Scientist: How does the starting nanobody sit on its target, a VOC domain-containing protein from Myxococcia?

Target: MPISGYDHVALPAKNPEALIAFYKKLGMPILYEEQWRAGKLPAFAVQVGPHAKLNFHDPKLWQDAGFEARGPTAEPGCGDLCFVFDGTIEEAEALIRAAGAEIAYGPFDQPGGADAGRREGTSVYTRDPDGNLVELMTYPAVGRDSAMALLPREPKG

Starting nanobody: QVQLQESGGGLVQAGGSLRLSCTYSGQTSDIAVVGWFRQAPGKERETVATILMSKGGTQYADAVKGRFTISRDNAKDTVYLEMNSLKPEDTAVYYCASQLDGGRQGEYDNWGQGTQVTVSS

Folding the sequences together gives this model.
């Protein structure tokens, strides 16, 4: 199957420093931070598991009328993101609070992307400093294979 | 300016079933979560079930799990509580309430007037 997984999604950033601090507190590595701070790259990214990243475009990039390689209606805060959390839902809530954020909604039981949308997880919601909706989803007792559900190795078929 | 109206309460024998309806109106696009709550005489109001309106995720109190089902019908602007295997302990006034977008967990801004459910032994 030629299309086999996510590699990345990009969002416009309003508050780069606050975003970086928030995602670091969630334990997610920040990519290209030194290059961004040096002014050599007008973007940075958040590593999401072993095979994907979330790109953030610096305001100087996405506000430039000449930059067309973006969603034309994207505004800061437009994101609705879900990350797989390896742990219990209570641990996910604790991580959000330790990051200085509040729980917006949840917990709820609902399907995520695992097993072609058939597998239910439990999730809670928060918001990052730009107002993007951030969901942490746990799947019951499947171990590390739950984390790999975001990165399908082979489509069934 | 969300308005909520409950209906469907009544008297039922233990082991029986009822379905409550919560019809919502006004600025309904702002509703993030709808919940059913109940209050028995002399007791504090407690959460029964909640539903996330965008994705349909649900949560239930331990006391009702497996017996009650919360659901929504967006075409009718209605949230239901289907109550099966009713027990006398389920006797209470049942309220629906809404949490708006941008709210915080557990902060319900709009409440219905309530509907009485009485379960006889």
């Amino acid at each position: 199957m030629p299309i086999s997984g996510y590699d990345h999604v990009a969002l416009p950033a309003k508050n780069p420093e606050a975003l970086i601090a928030f995602y670091k507190k969630l334990g997610m590595p920040i990519l290209y931070e030194e290059q961004w701070r040096a002014g050599k790259l007008p973007a940075f990214a958040v590593q999401v598991g072993p095979h994907a990243k979330l790109n953030f475009h610096d305001p100087k990039l996405w506000q430039d009328a000449g930059f067309e390689a973006r969603g034309p209606t994207a505004e800061p805060g437009c994101g609705d993101l879900c990350f797989v959390f390896d742990g219990t839902i209570e641990e996910a809530e604790a991580l959000i609070r330790a990051a200085g954020a509040e729980i917006a909604y949840g917990p709820f039981d609902q399907p995520g992307g695992a097993d072609a949308g058939r597998r239910e997880g439990t999730s809670v919601y928060t918001r990052d400093p730009d107002g993007n909706l951030v969901e942490l989803m746990t799947y019951p007792a499947v171990g590390r294979d739950s984390a790999m559900a975001l990165l399908p190795r082979e489509p069934k078929g | 300016q969300v308005q909520l109206q409950e209906s469907g309460g009544g008297l039922v024998q233990a082991g029986g079933s009822l379905r409550l309806s919560c019809t919502y109106s006004g600025q309904t696009s702002d509703i993030a979560v709808v919940g059913w709550f109940r209050q028995a005489p002399g007791k504090e109001r407690e959460t029964v079930a909640t539903i996330l309106m965008s994705k349909g995720g649900t949560q239930y109190a331990d006391a009702v799990k497996g017996r009650f089902t919360i659901s929504r019908d967006n075409a009718k602007d209605t949230v239901y509580l289907e109550m099966n295997s009713l027990k006398p302990e389920d006797t209470a006034v049942y309220y629906c309430a809404s949490q708006l977008d941008g709210g915080r967990q557990g902060e319900y801004d709009n409440w219905g007037q309530g509907t009485q459910v009485t379960v006889s032994s």

Colleague: All structures here, and all gains or losses in binding, are computed rather than measured. Numbering runs sequentially along each chain. CDR1 rests on target Y105 and F108. CDR2 runs beside the target strand carrying F108, D109 and Q110, while CDR3 follows the target loop from E102 to G106.

Scientist: Binder L52 packs against target F108 and Y125, and binder R104 forms a salt bridge with target E102. Does L52P+R104M improve, impair or maintain binding?

Colleague: It likely impairs it greatly. No reliable pose emerges, so contacts offer no explanation. Proline may distort CDR2, but the two edits cannot be separated.

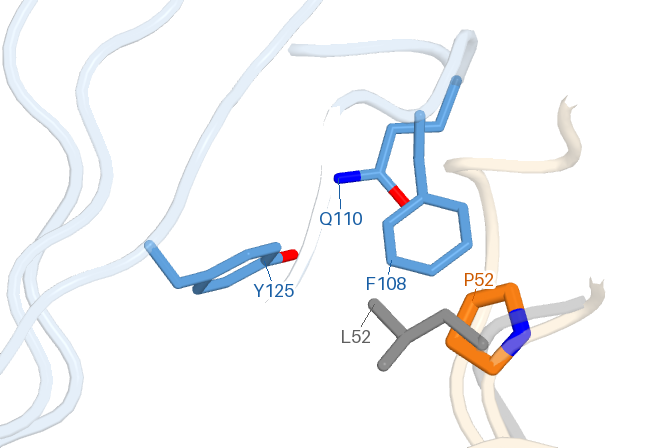
L52P is overlaid on the earlier pose near target F108, Q110 and Y125, with the old side chain gray, the new orange and target residues blue. Here and below, any dashes link polar atoms that lie close in one sampled model; the text counts only contacts that most of the models share.

Scientist: In CDR3, L100 grazes target Y105, while Q105 hydrogen-bonds to the backbone of target I103, A104 and G106. Is L100R+Q105R likely to strengthen binding?

Colleague: Yes, likely, and this variant becomes the current lead. Binder R105 keeps those bonds and adds a salt bridge to target E93, despite the like charge of target R97 nearby. Binder R100 makes no lasting contact, and binder K55 loses its bridge to target D80. The new bridge plausibly helps, though neither edit is isolated.

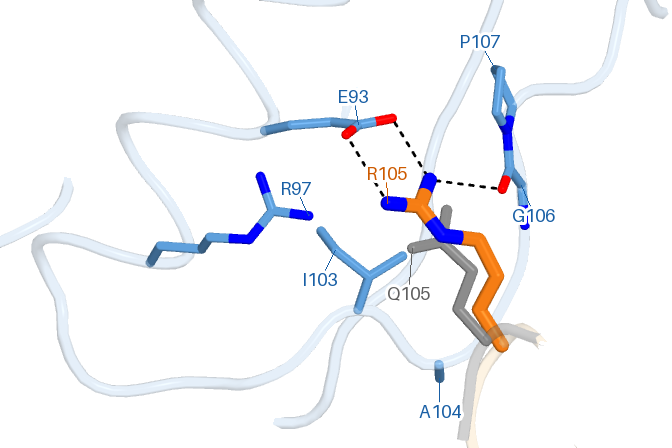
Q105R is shown with target E93, R97, I103, A104 and G106.

Scientist: Binder L52 lies against target F108 and Y125, and binder D101 hydrogen-bonds to target Y105. If L52E+D101F were the only difference from the current lead, would binding stay the same?

Colleague: No, it is predicted to fall sharply, with no dependable pose. Burying a charge against aromatic rings could be costly, as could losing the hydrogen bond.

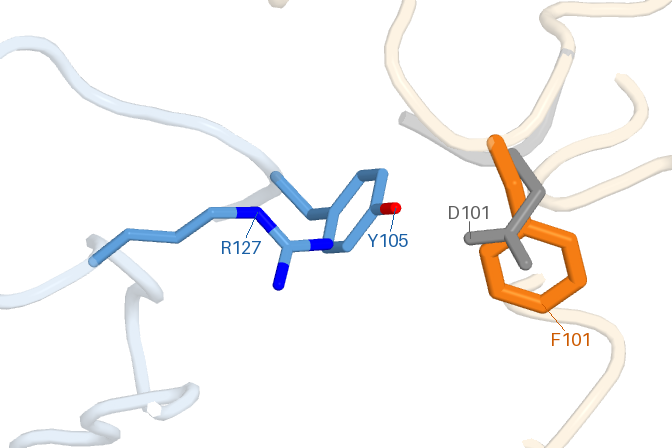
D101F is overlaid on the earlier pose near target Y105 and R127.

Scientist: Binder R104 and R105 pair with target E102 and E93, respectively. What is your estimate for R104S+R105Y?

Colleague: It likely impairs binding severely. Binder S104 has no stable partner. The new tyrosine lies along the target loop, but the E93 bridge and the backbone pairing with target I103 and A104 are gone, which probably loosens CDR3.

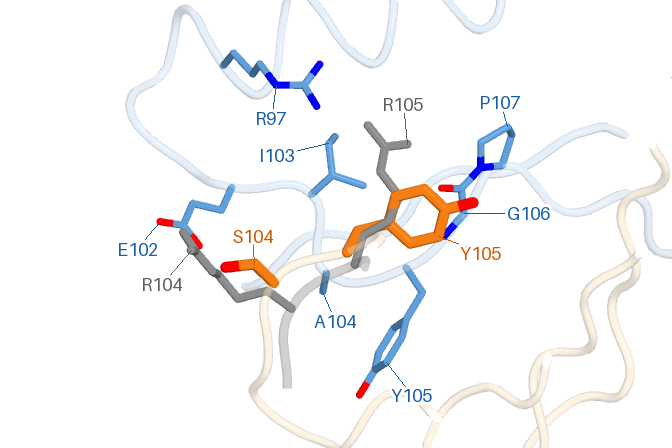
R104S+R105Y is shown with target R97 and E102 through P107.

Scientist: Is D101Y+R105M likely to strengthen binding? Binder D101 bonds to target Y105, and binder R105 holds target E93 and the loop backbone.

Colleague: No, it probably weakens it greatly. No trustworthy pose remains to explain why, though removing two polar anchors together is a possible cause.

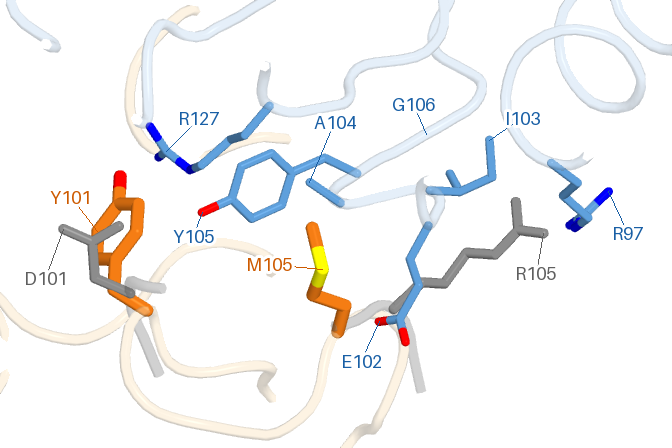
D101Y+R105M is shown with target R97, E102 through G106, and R127.

Scientist: In CDR2, L52 touches target F108 and Y125, and T58 pairs backbone to backbone with target D109. Would L52A+T58H leave binding unchanged?

Colleague: No, a large decrease is predicted. Binder H58 keeps the backbone bond, while A52 reaches target F108 but no longer Y125. Alanine may underfill that patch, although the histidine could also contribute.

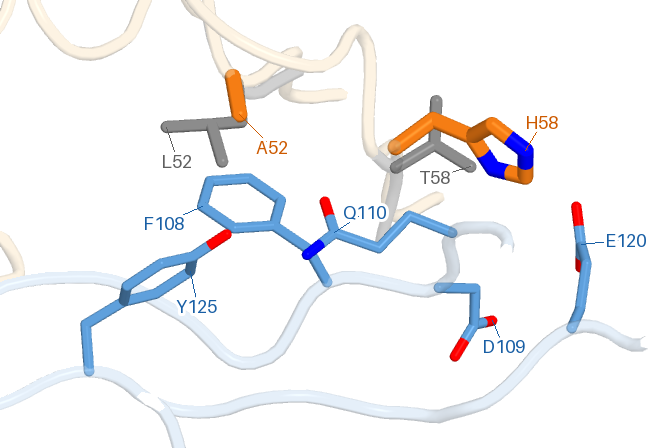
L52A+T58H is shown with target F108, D109, Q110, E120 and Y125.

Scientist: Binder V33 sits against target Y105 and F108. Binder Q99 also touches Y105 and bonds to the backbone of target A104. Does V33M+Q99M improve, impair or maintain binding?

Colleague: It likely impairs it heavily, and the nanobody cannot be placed with confidence. Methionine may crowd valine's space, and it cannot donate glutamine's hydrogen bond.

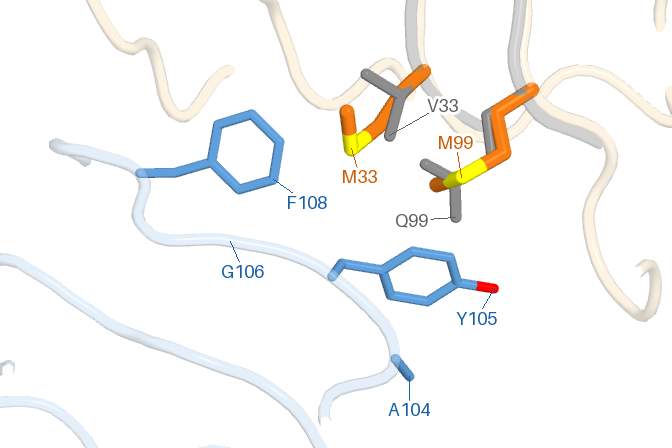
V33M+Q99M is overlaid on the earlier pose near target A104, Y105, G106 and F108.

Scientist: Is Q99N alone likely to strengthen binding? It shortens the side chain that meets target A104 and Y105.

Colleague: No, it probably weakens it greatly. Binder N99 has no consistent contact, and other bonds vanish, including the one from binder G102 to target Y105. Since the amide is retained, glutamine's extra reach appears to matter.

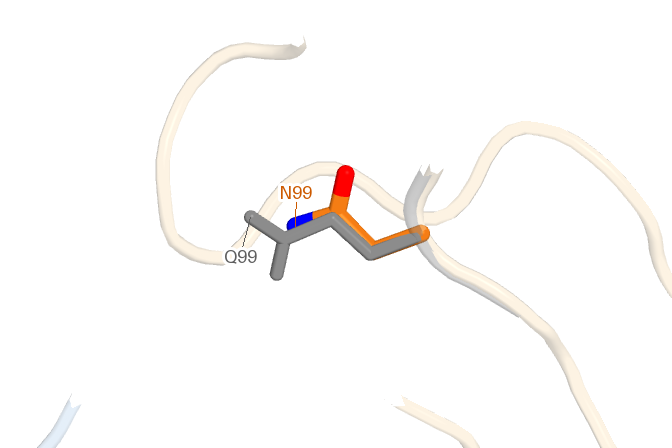
Q99N is shown with the old binder overlaid on the new pose and no target residue near enough to draw.

Scientist: Binder K55 touches target Q110, hydrogen-bonds to Y125 and forms a salt bridge with E135. With K55F as the only difference, would binding stay the same?

Colleague: No, it is expected to decrease. Phenylalanine keeps only the contact with target Q110. This acidic corner seems to prefer a positive group that can donate hydrogen bonds.

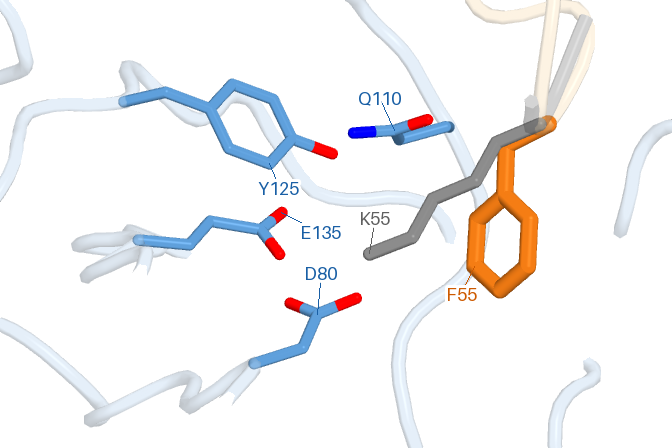
K55F is shown with target D80, Q110, Y125 and E135.

Scientist: Binder R104 both rests against target E102 and pairs with its charge. How do you estimate R104L affects binding?

Colleague: It likely improves it, and the edit joins the current lead. Leucine still packs against target E102, without the salt bridge. The contacts don't explain the gain, but perhaps the bridge scarcely repays the cost of immobilizing and desolvating arginine.

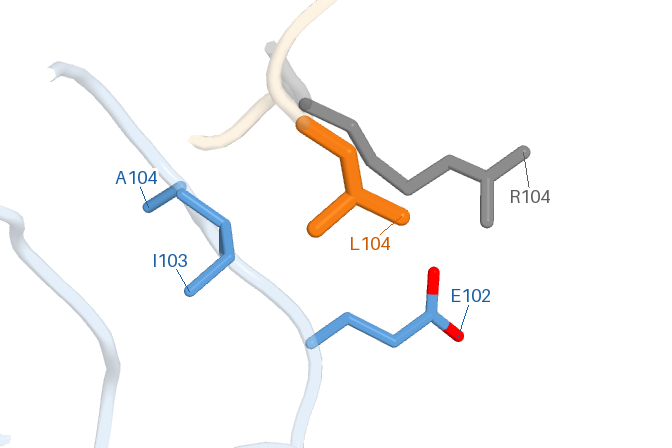
R104L is shown with target E102, I103 and A104.

Scientist: Is L52Y likely to strengthen binding, putting a ring where leucine meets target F108 and Y125?

Colleague: No, it probably weakens it drastically, leaving no convincing pose. Tyrosine may be too bulky here, since aromatic neighbours do not guarantee room for another ring.

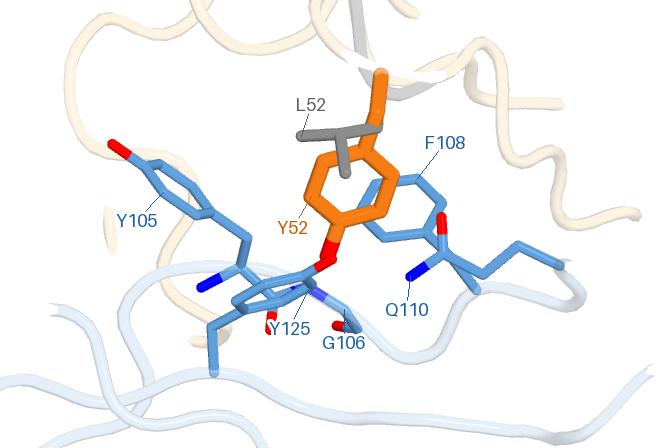
L52Y is overlaid on the earlier pose near target Y105, F108, Q110 and Y125.

Scientist: Binder Q59 leans on target P107, and binder L52 on that same aromatic pair. Would binding hold steady with L52S+Q59V?

Colleague: No, it is predicted to drop steeply. The nanobody adopts a different pose, with S52 on target A65 and V59 on target W62, Q63 and A65. A small polar serine may fail to anchor the original site, though the valine's part is unresolved.

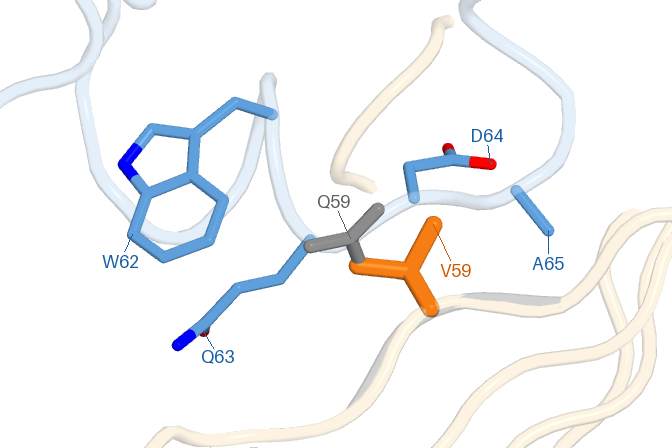
Q59V is shown near target W62, Q63, D64 and A65, with the old binder overlaid on the new pose.

Scientist: In CDR3, the G102 backbone bonds to target Y105, and G103 brushes target A104 and Y105. Does G102Y+G103T improve, impair or maintain binding?

Colleague: It likely impairs it greatly. Binder Y102 loses the bond and finds no steady replacement, while T103 only skims target A104. The loop may need glycine's small size or backbone freedom.

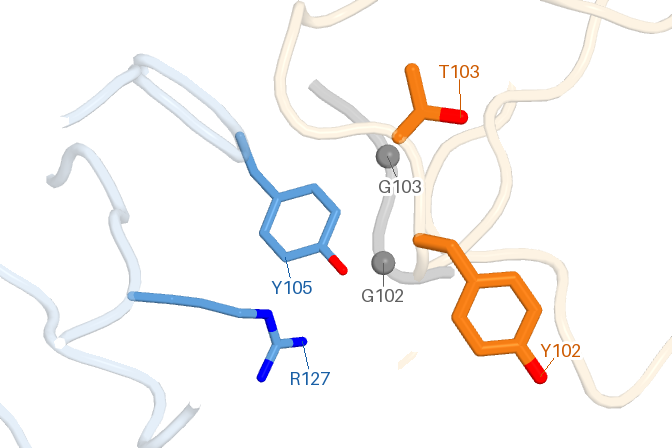
G102Y+G103T is shown with target Y105 and R127.

Scientist: Binder T58 pairs with the backbone of target D109, and binder Q59 touches target P107. Is T58Y+Q59R likely to strengthen binding?

Colleague: Yes, likely, and both edits enter the current lead. The old contacts persist. Binder Y58 also packs against target D109 and E120 and hydrogen-bonds to E120, while binder R59 forms a salt bridge with D109. Both seem suited to this acidic surface, so neither gets sole credit.

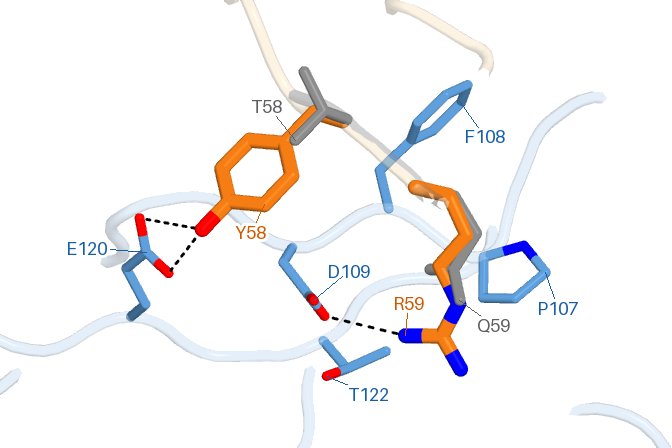
T58Y+Q59R is shown with target P107, F108, D109, E120 and T122.

Scientist: Binder A32 touches target Y105, and binder R105 bridges to target E93. If A32S+R105Q were the only difference, would binding remain the same?

Colleague: No, it is predicted to decrease. Binder S32 keeps its contact, and the restored glutamine hydrogen-bonds to target E93 and R97. However, binder G102 and G103 lose their backbone bonds to target Y105 and R127. Those losses or the missing salt bridge may be responsible, and serine cannot be excluded.

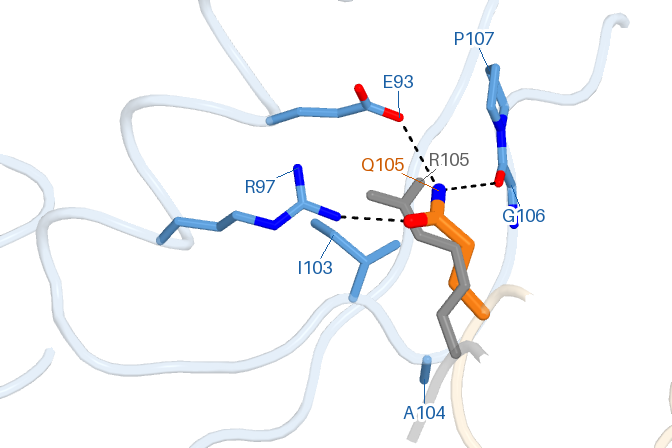
R105Q is shown with target E93, R97, I103, A104 and G106.

Scientist: Binder Y58 hydrogen-bonds to target E120, and the binder G103 backbone to target R127. What do you estimate for Y58W+G103Q?

Colleague: It likely impairs binding severely. Tryptophan preserves the packing and backbone pairing but loses the E120 bond. Binder Q103 loses R127, and the bonds from binder G102 to target Y105 and binder K55 to target E135 also disappear. Both the missing hydroxyl and a disturbed CDR3 could contribute.

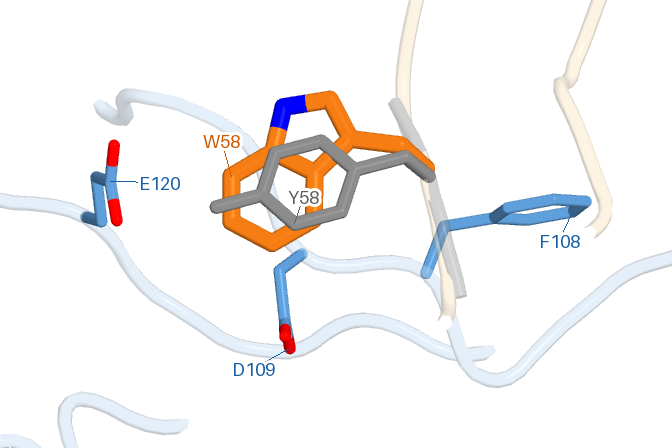
Y58W is shown with target F108, D109 and E120.

Scientist: Binder A32 rests on target Y105, while binder K55 now bridges target D80 and E135 and bonds to Y125. Is A32K+K55I likely to strengthen binding?

Colleague: No, it probably weakens it greatly. Binder K32 still touches target Y105, but I55 merely contacts target Q110. Losing lysine's polar bonds fits the K55F result, and a long charged residue at binder position 32 may add to the cost.

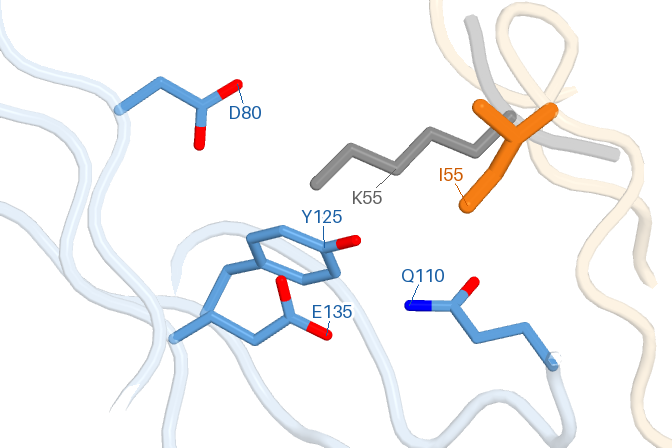
K55I is shown with target D80, Q110, Y125 and E135.

Scientist: Which design comes out best overall?

Colleague: The one carrying T58Y+Q59R+L100R+R104L+Q105R. It is predicted to bind far better than the start, with a confidently modelled interface.

Final nanobody: QVQLQESGGGLVQAGGSLRLSCTYSGQTSDIAVVGWFRQAPGKERETVATILMSKGGYRYADAVKGRFTISRDNAKDTVYLEMNSLKPEDTAVYYCASQRDGGLRGEYDNWGQGTQVTVSS

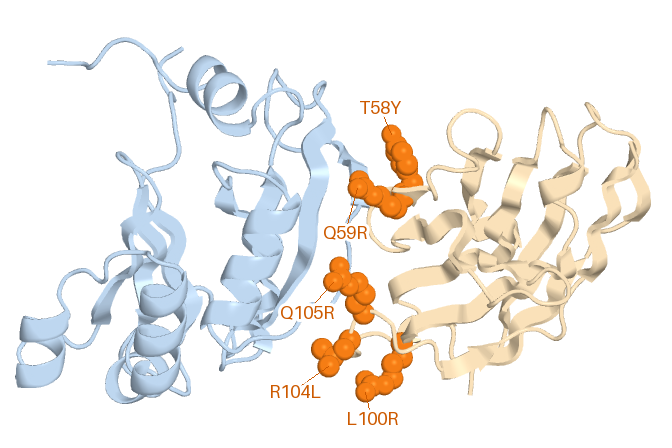
The whole final complex has the target in pale blue, the binder in pale orange and side chains differing from the start as orange spheres.

Scientist: What does this target want from a binder?

Colleague: The predictions favor modest nonpolar side chains, binder A32, V33 and L52, against the aromatic patch of target Y105, F108 and Y125. Around that core they favor partners for the target's acids: binder K55 for D80 and E135, Y58 for E120, R59 for D109, and R105 for E93. Binder positions 58 and 105 also pair with the target's backbone.

Along the target loop, they favor the reach of binder Q99, a hydrogen-bonding D101, glycines at 102 and 103, and leucine over arginine at 104. They disfavor tyrosine at binder position 52, a shorter amide at 99 and a hydrophobic replacement for K55. Small or polar residues at 52 and bulk in place of the glycines also look risky, although those preferences, like most here, rest on paired edits.